Sequence changes in a minibinder against DsrE

The target is the sulfur reduction protein DsrE.

Target sequence: MKLGFVVRTGPYTSQNIDTAYELAKRALAKGHSVEIFLYEDGVLSMNKYINSPDERNIAGRMSELIQSGARITGCGLCAKFRGIKKDMIIENTKLSGMAVLSKLVETSDKVITLSF

Starting binder sequence: GSIEEIMLEFLEELEIVARSNNPRRIERLKRKIREGFERIRNIPNITRADIDRFRRFSLTFIRLMRIIGVPENIEAEIRELFREFLEEIERREA

The predicted pose of the binder on its target:
């Protein structure tokens, strides 16, 4: 099974990325495929400079999912509006746009949208 | 162009609407969709596979509109545009 996640809210102001992490981690452990698209404020979760070494290390969690086989893409325009440049994003992630989101929706067996 | 080019152009226009959900951009989206329909009508030797691919794309496009937060009334208008066009194209194939 392939699970798609669309996260529209940022870390620390919403639990949505934490929920996506826990569900994606569990799905990957069960042998499912996971693709995550970070939209609007959600792109903040791919900023490698958001560092919380003691608790809820978002960048570390995203990197963990990638090492487990998840694909993580962020909205490039959303990143631009938030001052996030390509050299600031987590290794092995990409900035893209509506075409990638469209493909995620088309190819996923289930799409979980996490917004306000 | 190909039907894939038309589908990509629809997605590019939707991205513009997502940046600014104002009435003029929504009208531009509707216009681009109608223009895309005309281009599809003029594809010589369009295949059943092309029509099936576009039908699946239309469903994905409507889901995208919901995901990015396009207002329900606008989604309904565009859903009706796709429904009418697909019904017409299927009549031509039959």
């Amino acid at each position: 099974m392939k699970l798609g996640f669309v996260v529209r809210t940022g870390p620390y102001t919403s639990q949505n990325i934490d929920t996506a992490y826990e569900l994606a981690k569990r799905a990957l452990a069960k042998g499912h495929s996971v693709e995550i698209f970070l939209y609007e404020d959600g792109v903040l979760s791919m900023n490698k400079y958001i560092n919380s070494p003691d608790e809820r290390n978002i960048a570390g969690r995203m990197s963990e999912l990638i090492q487990s086989g998840a694909r993580i893409t962020g909205c490039g325009l959303c990143a631009k509006f938030r001052g996030i440049k390509k050299d600031m994003i987590i290794e092995n992630t990409k900035l893209s746009g509506m075409a990638v989101l469209s493909k995620l929706v088309e190819t996923s067996d289930k799409v979980i949208t996490l917004s306000f | 162009g190909s039907i894939e080019e038309i589908m990509l152009e629809f997605l590019e226009e939707l991205e513009i609407v997502a940046r600014s959900n104002n009435p003029r951009r929504i009208e531009r989206l509707k216009r681009k969709i109608r223009e895309g329909f005309e281009r599809i009508r003029n594809i010589p030797n369009i295949t059943r596979a092309d029509i099936d691919r576009f039908r699946r794309f239309s469903l994905t496009f409507i889901r995208l509109m919901r995901i990015i937060g396009v207002p329900e009334n606008i989604e309904a208008e565009i859903r009706e545009l796709f429904r009418e066009f697909l019904e017409e194209i299927e009549r031509r194939e039959a």

All structures and binding effects here are computed, not measured, and may be mistaken.

Round 1. Relative to the starting sequence, R19M+I68T is predicted to bind better. In binder helix 1, R19 touches only target L77, whereas M19 lies against target Y39, L77, C78 and F81. A flexible, uncharged side chain plausibly suits this largely nonpolar patch better than arginine. In helix 3, T68 keeps the isoleucine's contacts with target Y39 and M98, and elsewhere binder L14 comes to rest on M98. Neither change is tested alone, so they share the credit, and both enter the parent sequence on which later rounds build.

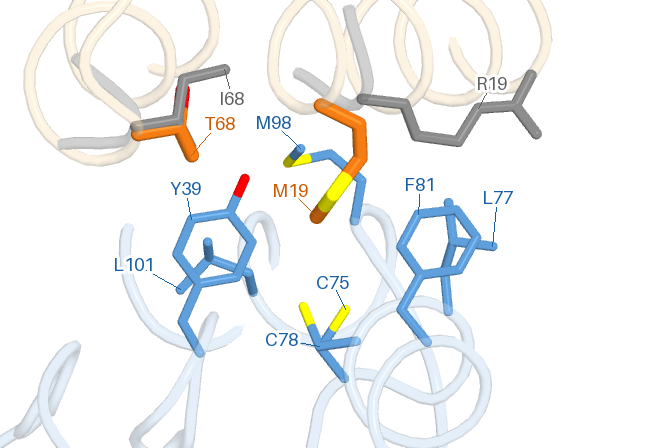
R19M+I68T near target Y39, L77, C78, F81 and M98, with old side chains in gray, new ones in orange and target residues in blue. These views use one predicted model apiece and draw its polar contacts as dashes; the text counts only contacts that most of the models share.

Round 2. This round looks at E15F+I67V. Predicted call: it greatly reduces binding. In the parent sequence, E15 in helix 1 rests on target M98, while I67 in helix 3 touches target V6 and makes a backbone hydrogen bond to target R8. The variant cannot be placed reliably on the target, so its contacts are unknown. Valine may be too short to reach V6, or phenylalanine too bulky beside M98. Both changes are dropped.

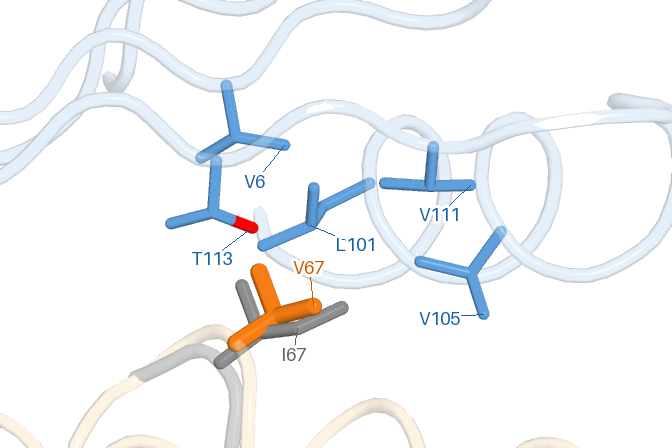
The I67V change with target V6, L101, V105, V111 and T113.

Round 3. Entry for F57M+I67L; relative to the parent sequence, predicted binding deteriorates. Position 57 in helix 3 has no lasting contact with the target as either residue. L67 keeps the backbone hydrogen bond to target R8, but its side chain meets target T113 in place of V6. Isoleucine's branching may fit these target strands better, although F57M could also matter through the binder's own fold. The parent sequence stands.

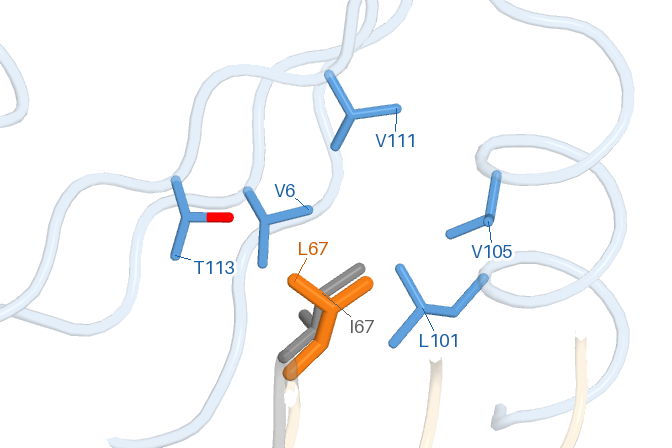
The I67L change among target V6, L101, V105, V111 and T113.

Round 4. Relative to the parent sequence, T60K+R63M is expected to bind much worse. T60 in helix 3 sits against target S102, V105 and E106. K60 trades that packing for a hydrogen bond to S102 and a salt bridge with E106, while M63 touches target V105 just as R63 does. The new polar bonds may not repay the loss of a small residue's close fit, though R63M could share the blame. Neither is kept.

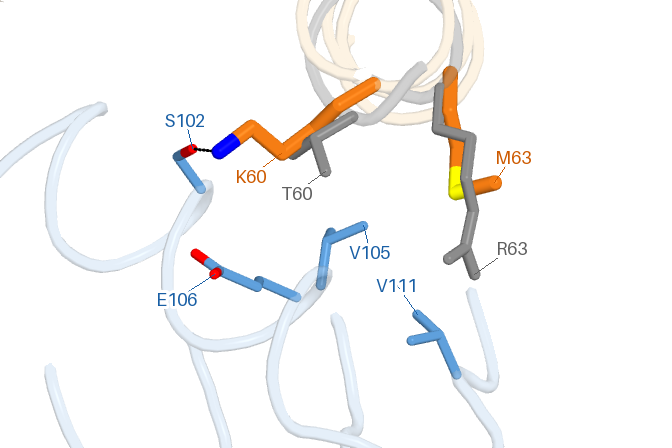
T60K+R63M beside target S102, V105, E106 and V111.

Round 5. The changes here are E15W+T68L. Predicted call: they sharply reduce binding. Where E15 touches only target M98, W15 also spreads over target Y39, C75 and L77. L68 retains the threonine's contacts with Y39 and M98. Binder R63 gains a hydrogen bond to the backbone of target V105, but binder M19 loses target C78. The larger side chains may crowd the area around Y39, so wider contact need not mean a better fit. The pair is set aside.

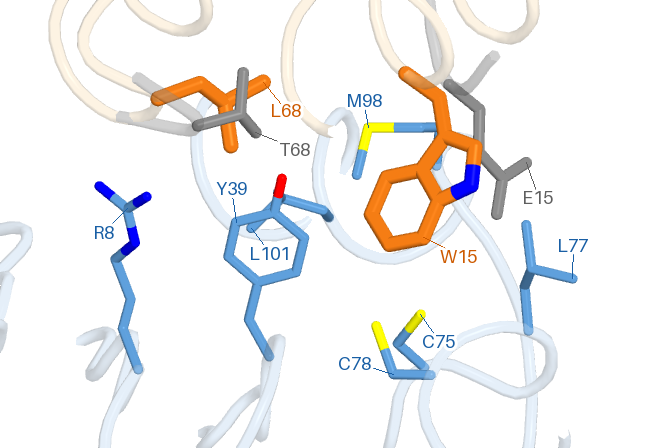
E15W+T68L with target residues including Y39, C75, L77, C78 and M98.

Round 6. Entry for G1Q+S20F; relative to the parent sequence, modelled binding improves. S20 in helix 1 makes no stable contact, whereas F20 reaches target F81. Binder E15 picks up target L77, while binder M19 loses target Y39 and binder T60 loses target S102. The binder's first residue has no steady partner before or after. Burying aromatic surface against F81 is therefore the likelier explanation, though S20F is not tested alone. Both changes join the parent sequence.

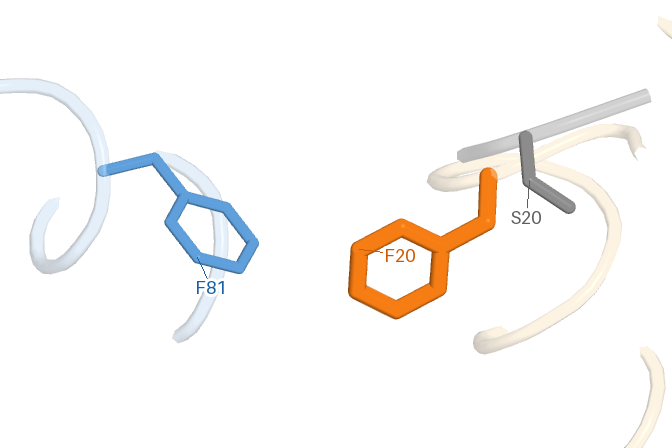
The S20F change next to target F81.

Round 7. Relative to the parent sequence, L59R is predicted to bind about the same. Neither leucine nor arginine at this helix 3 position engages the target, which probably explains why a new charge is tolerated. Binder E15 slips off target L77 at no evident cost. The change is not carried forward.

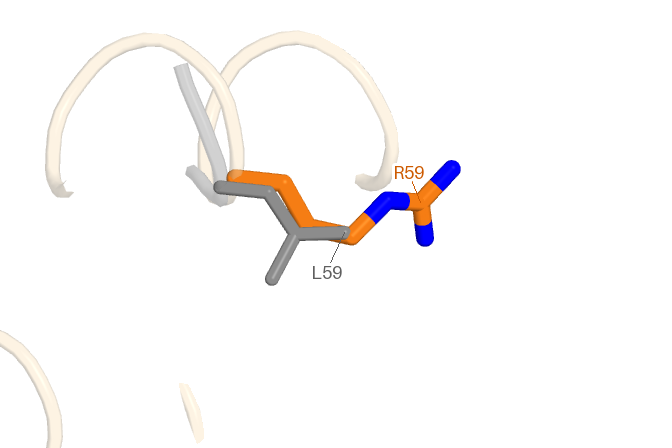
The L59R change, with no target residue near enough to be drawn.

Round 8. This round takes A18L+R66Y. Predicted call: it strongly reduces binding. A18 in helix 1 only grazes target Y39 and M98. L18 presses on M98, and binder L11 and L14 both lose their hold on it, suggesting that the leucine displaces its neighbours. In helix 3, Y66 gives up the faint contact of R66 with target R8. Binder T60 regains target S102, but the salt bridge from binder R53 to target E106 breaks. Both changes are discarded.

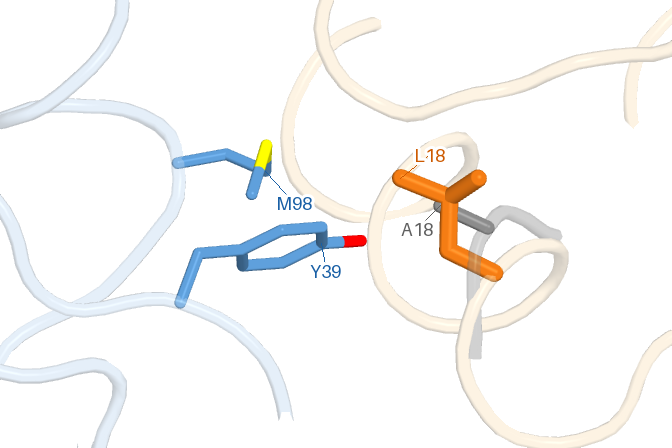
The A18L change beside target Y39 and M98.

Round 9. Entry for R53Y+T68E; relative to the parent sequence, computed binding deteriorates severely. Tyrosine cannot replace the salt bridge between R53, in helix 3, and target E106. Glutamate brings a charge to the spot where T68 lies against target Y39 and M98. Either could be costly, but no dependable bound structure emerges to show which. The parent sequence is retained.

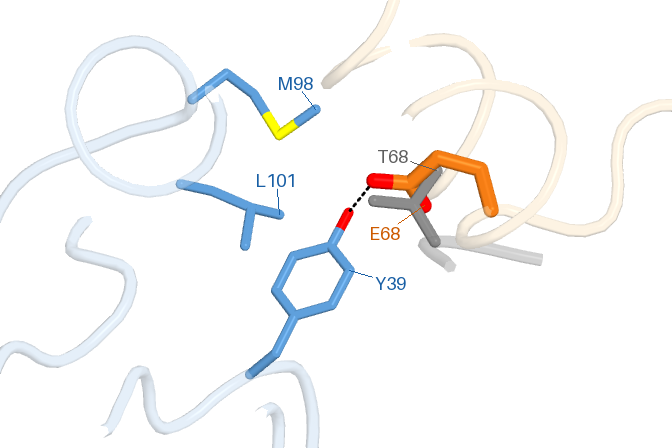
The T68E change with target Y39, M98 and L101.

Round 10. Relative to the parent sequence, L11M+I16V is predicted to bind far worse. L11 in helix 1 sits on target M98 and S102, which M11 only brushes, and binder position 16 has no regular contact either way. Binder L14 loses M98, binder R53 loses target E106 and binder T60 loses target V105, although binder T68 gains a backbone hydrogen bond to target R8. Leucine's compact shape may help seat both helices, but an effect of I16V cannot be excluded. Neither change stays.

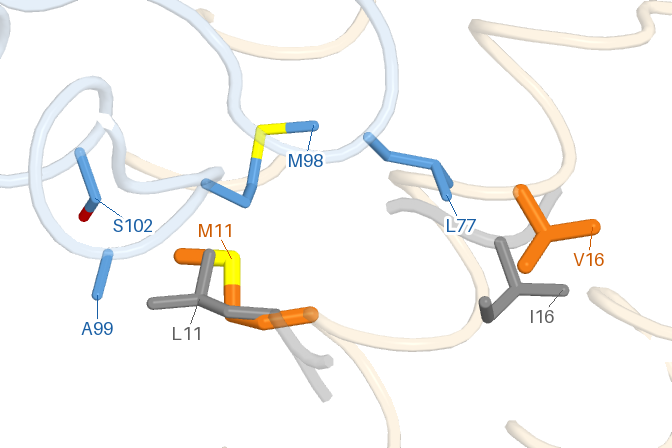
L11M+I16V near target L77, M98, A99 and S102.

Round 11. Under examination is L14R+F57L. Predicted call: it greatly reduces binding. In the parent sequence, L14 in helix 1 lies against target M98, and F57 just skims target E106. The variant's position on the target is too uncertain to read contacts from. Arginine would put a charge into the nonpolar cluster around M98, and losing the ring at 57 might loosen the binder's fold. The pair is dropped.

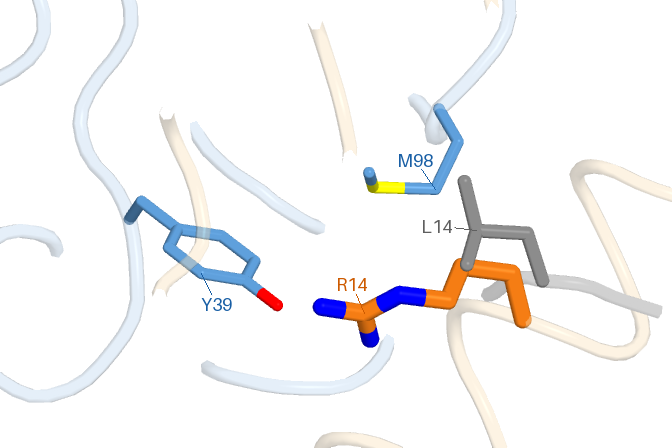
The L14R change with target Y39 and M98.

Round 12. Entry for T60L; relative to the parent sequence, predicted binding deteriorates. T60 touches target V105 and E106, but L60 keeps only V105. Binder L64 and I67 also settle onto V105, while the salt bridge from binder R53 to E106, the backbone bond from I67 to target R8 and the contact of binder E15 with target L77 all disappear. The larger side chain seems to shift helix 3 away from its polar partners. T60 stays.

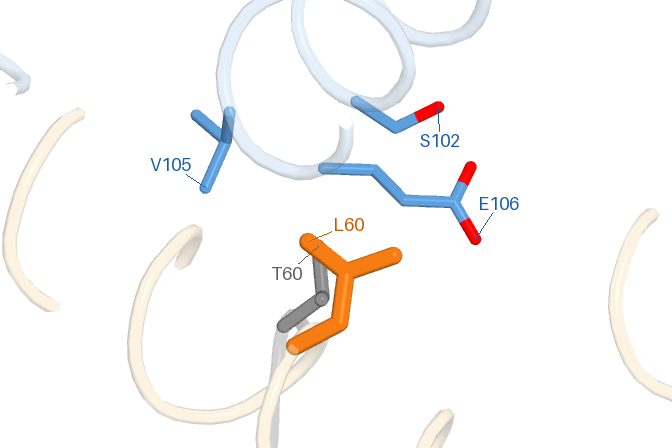
The T60L change beside target S102, V105 and E106.

Round 13. Relative to the parent sequence, A18R is expected to bind worse. In place of alanine's light touch on target Y39 and M98, R18 brings a positive charge close to target R8. Binder L11 gains target A99, but binder E15 loses target L77 and binder R53 loses its bridge to target E106. Charge repulsion and added bulk are both plausible causes. The parent sequence keeps A18.

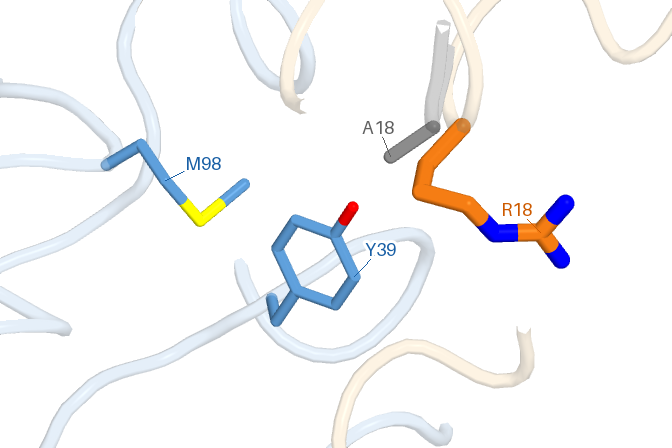
The A18R change near target Y39 and M98.

Round 14. This round looks at R63K+I67L. Predicted call: it reduces binding by a wide margin. K63 still touches target V105, and binder T60 regains target S102. As in round 3, L67 holds the backbone bond to target R8 and exchanges target V6 for T113. The repeat casts suspicion on leucine, but it is paired with another change both times, and the contacts do not explain the size of this loss. Neither change is adopted.

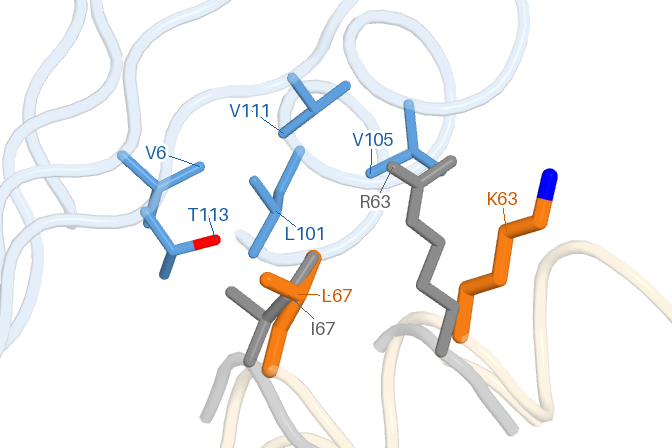
R63K+I67L among target V6, L101, V105, V111 and T113.

Round 15. Entry for T68D; relative to the parent sequence, modelled binding deteriorates steeply. D68 stays against target Y39, hydrogen bonds to it and adds a backbone bond to target R8, but it leaves target M98 and sits near the negative target E40. Binder L64 also loses M98, and binder R53 and T60 lose target E106, although T60 gains target S102 and binder R63 bonds to the backbone of target V105. Repulsion and the cost of partly burying a carboxylate probably outweigh the new bonds. T68 is retained.

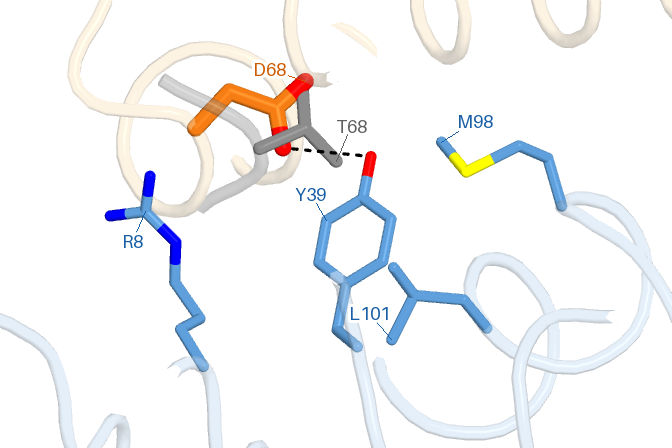
The T68D change with target R8, Y39, M98 and L101.

Round 16. Relative to the parent sequence, A18D+T60L is predicted to bind much worse. D18 turns alanine's faint contact with target Y39 into packing and a hydrogen bond, but it too lies near target E40. L60 again keeps only target V105, which binder L64 and I67 now also touch. Binder R53 loses target E106, and L64 loses target M98. The drop exceeds that of T60L alone, suggesting a further penalty for an acid beside E40. Both changes are left out.

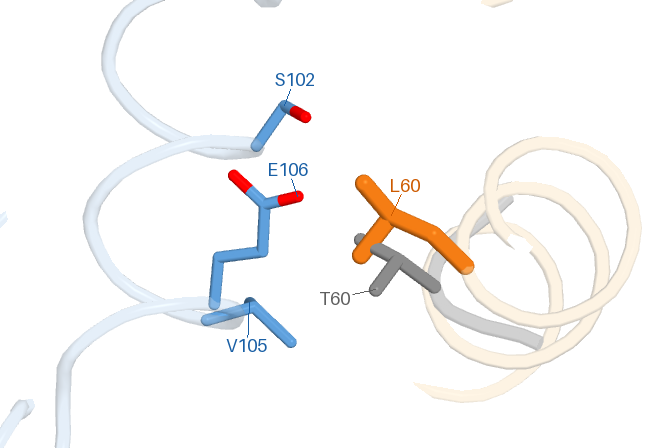
The T60L change with target S102, V105 and E106.

Round 17. The change here is G69S. Predicted call: it enhances binding. G69, in the loop after helix 3, hardly reaches target R8, whereas S69 forms a hydrogen bond with it. A small, neutral polar residue can partner arginine without adding charge, and this apparently outweighs binder E15 leaving target L77 and binder T68 leaving target M98. As the only change, G69S earns the credit, and it enters the parent sequence.

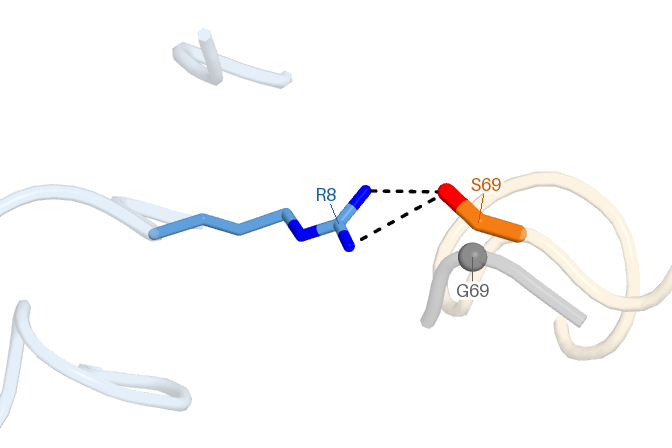
The G69S change next to target R8.

Round 18. Entry for L14G+L64Y; relative to the parent sequence, computed binding deteriorates greatly. L14 rests on target M98, and L64 in helix 3 nestles among target M98, L101 and S102. No trustworthy complex is obtained for the variant. Glycine removes a nonpolar contact and tends to weaken helices, while tyrosine may be too large for the leucine's place. Neither change is kept.

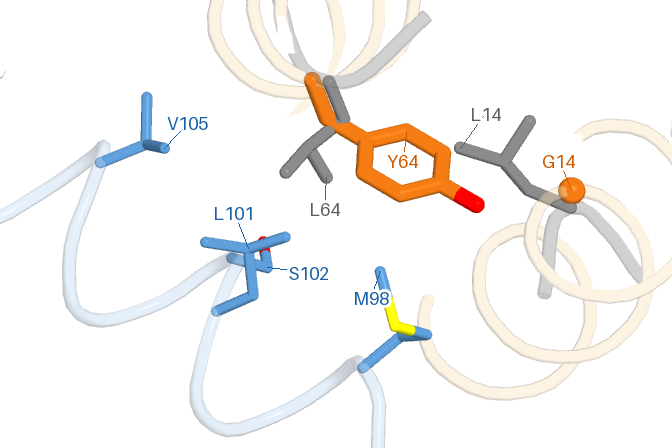
L14G+L64Y near target M98, L101, S102 and V105.

The best design overall comes from round 17. It carries G1Q+R19M+S20F+I68T+G69S, has a confidently modelled interface and is predicted to bind far better than the starting sequence.

Final binder sequence: QSIEEIMLEFLEELEIVAMFNNPRRIERLKRKIREGFERIRNIPNITRADIDRFRRFSLTFIRLMRITSVPENIEAEIRELFREFLEEIERREA

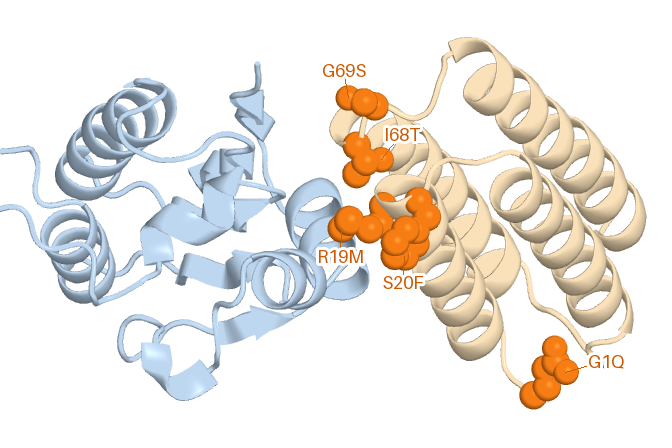
The whole final complex, with the target in pale blue, the binder in pale orange and side chains that differ from the start as orange spheres.

The predictions favor a binder that surrounds target M98 with closely fitted, mostly nonpolar side chains. Binder L11, L14 and L64 fill that role, with E15 alongside. On the neighbouring patch formed by target L77 and F81, they favor a flexible nonpolar residue at binder position 19 and an aromatic ring at 20. Along helix 3, the preferred set is R53 for a salt bridge with target E106, a small threonine at 60, R63 against target V105 and a branched isoleucine at 67 reaching target V6. Small, neutral polar residues suit the end of that helix, with binder T68 on target Y39 and binder S69 bonded to target R8. Many of these preferences rest on paired changes, and the most direct evidence is for binder A18, T60, T68 and S69.

The predictions disfavor larger residues at binder positions 18 and 60, acids at 18 or 68 near target E40, and a positive charge at 18 near target R8. With less certainty, they also disfavor large aromatics at binder position 15 and replacements for binder L11, L14, L64 or I67. Extra contacts or hydrogen bonds tend not to help when they bring crowding or like charges with them.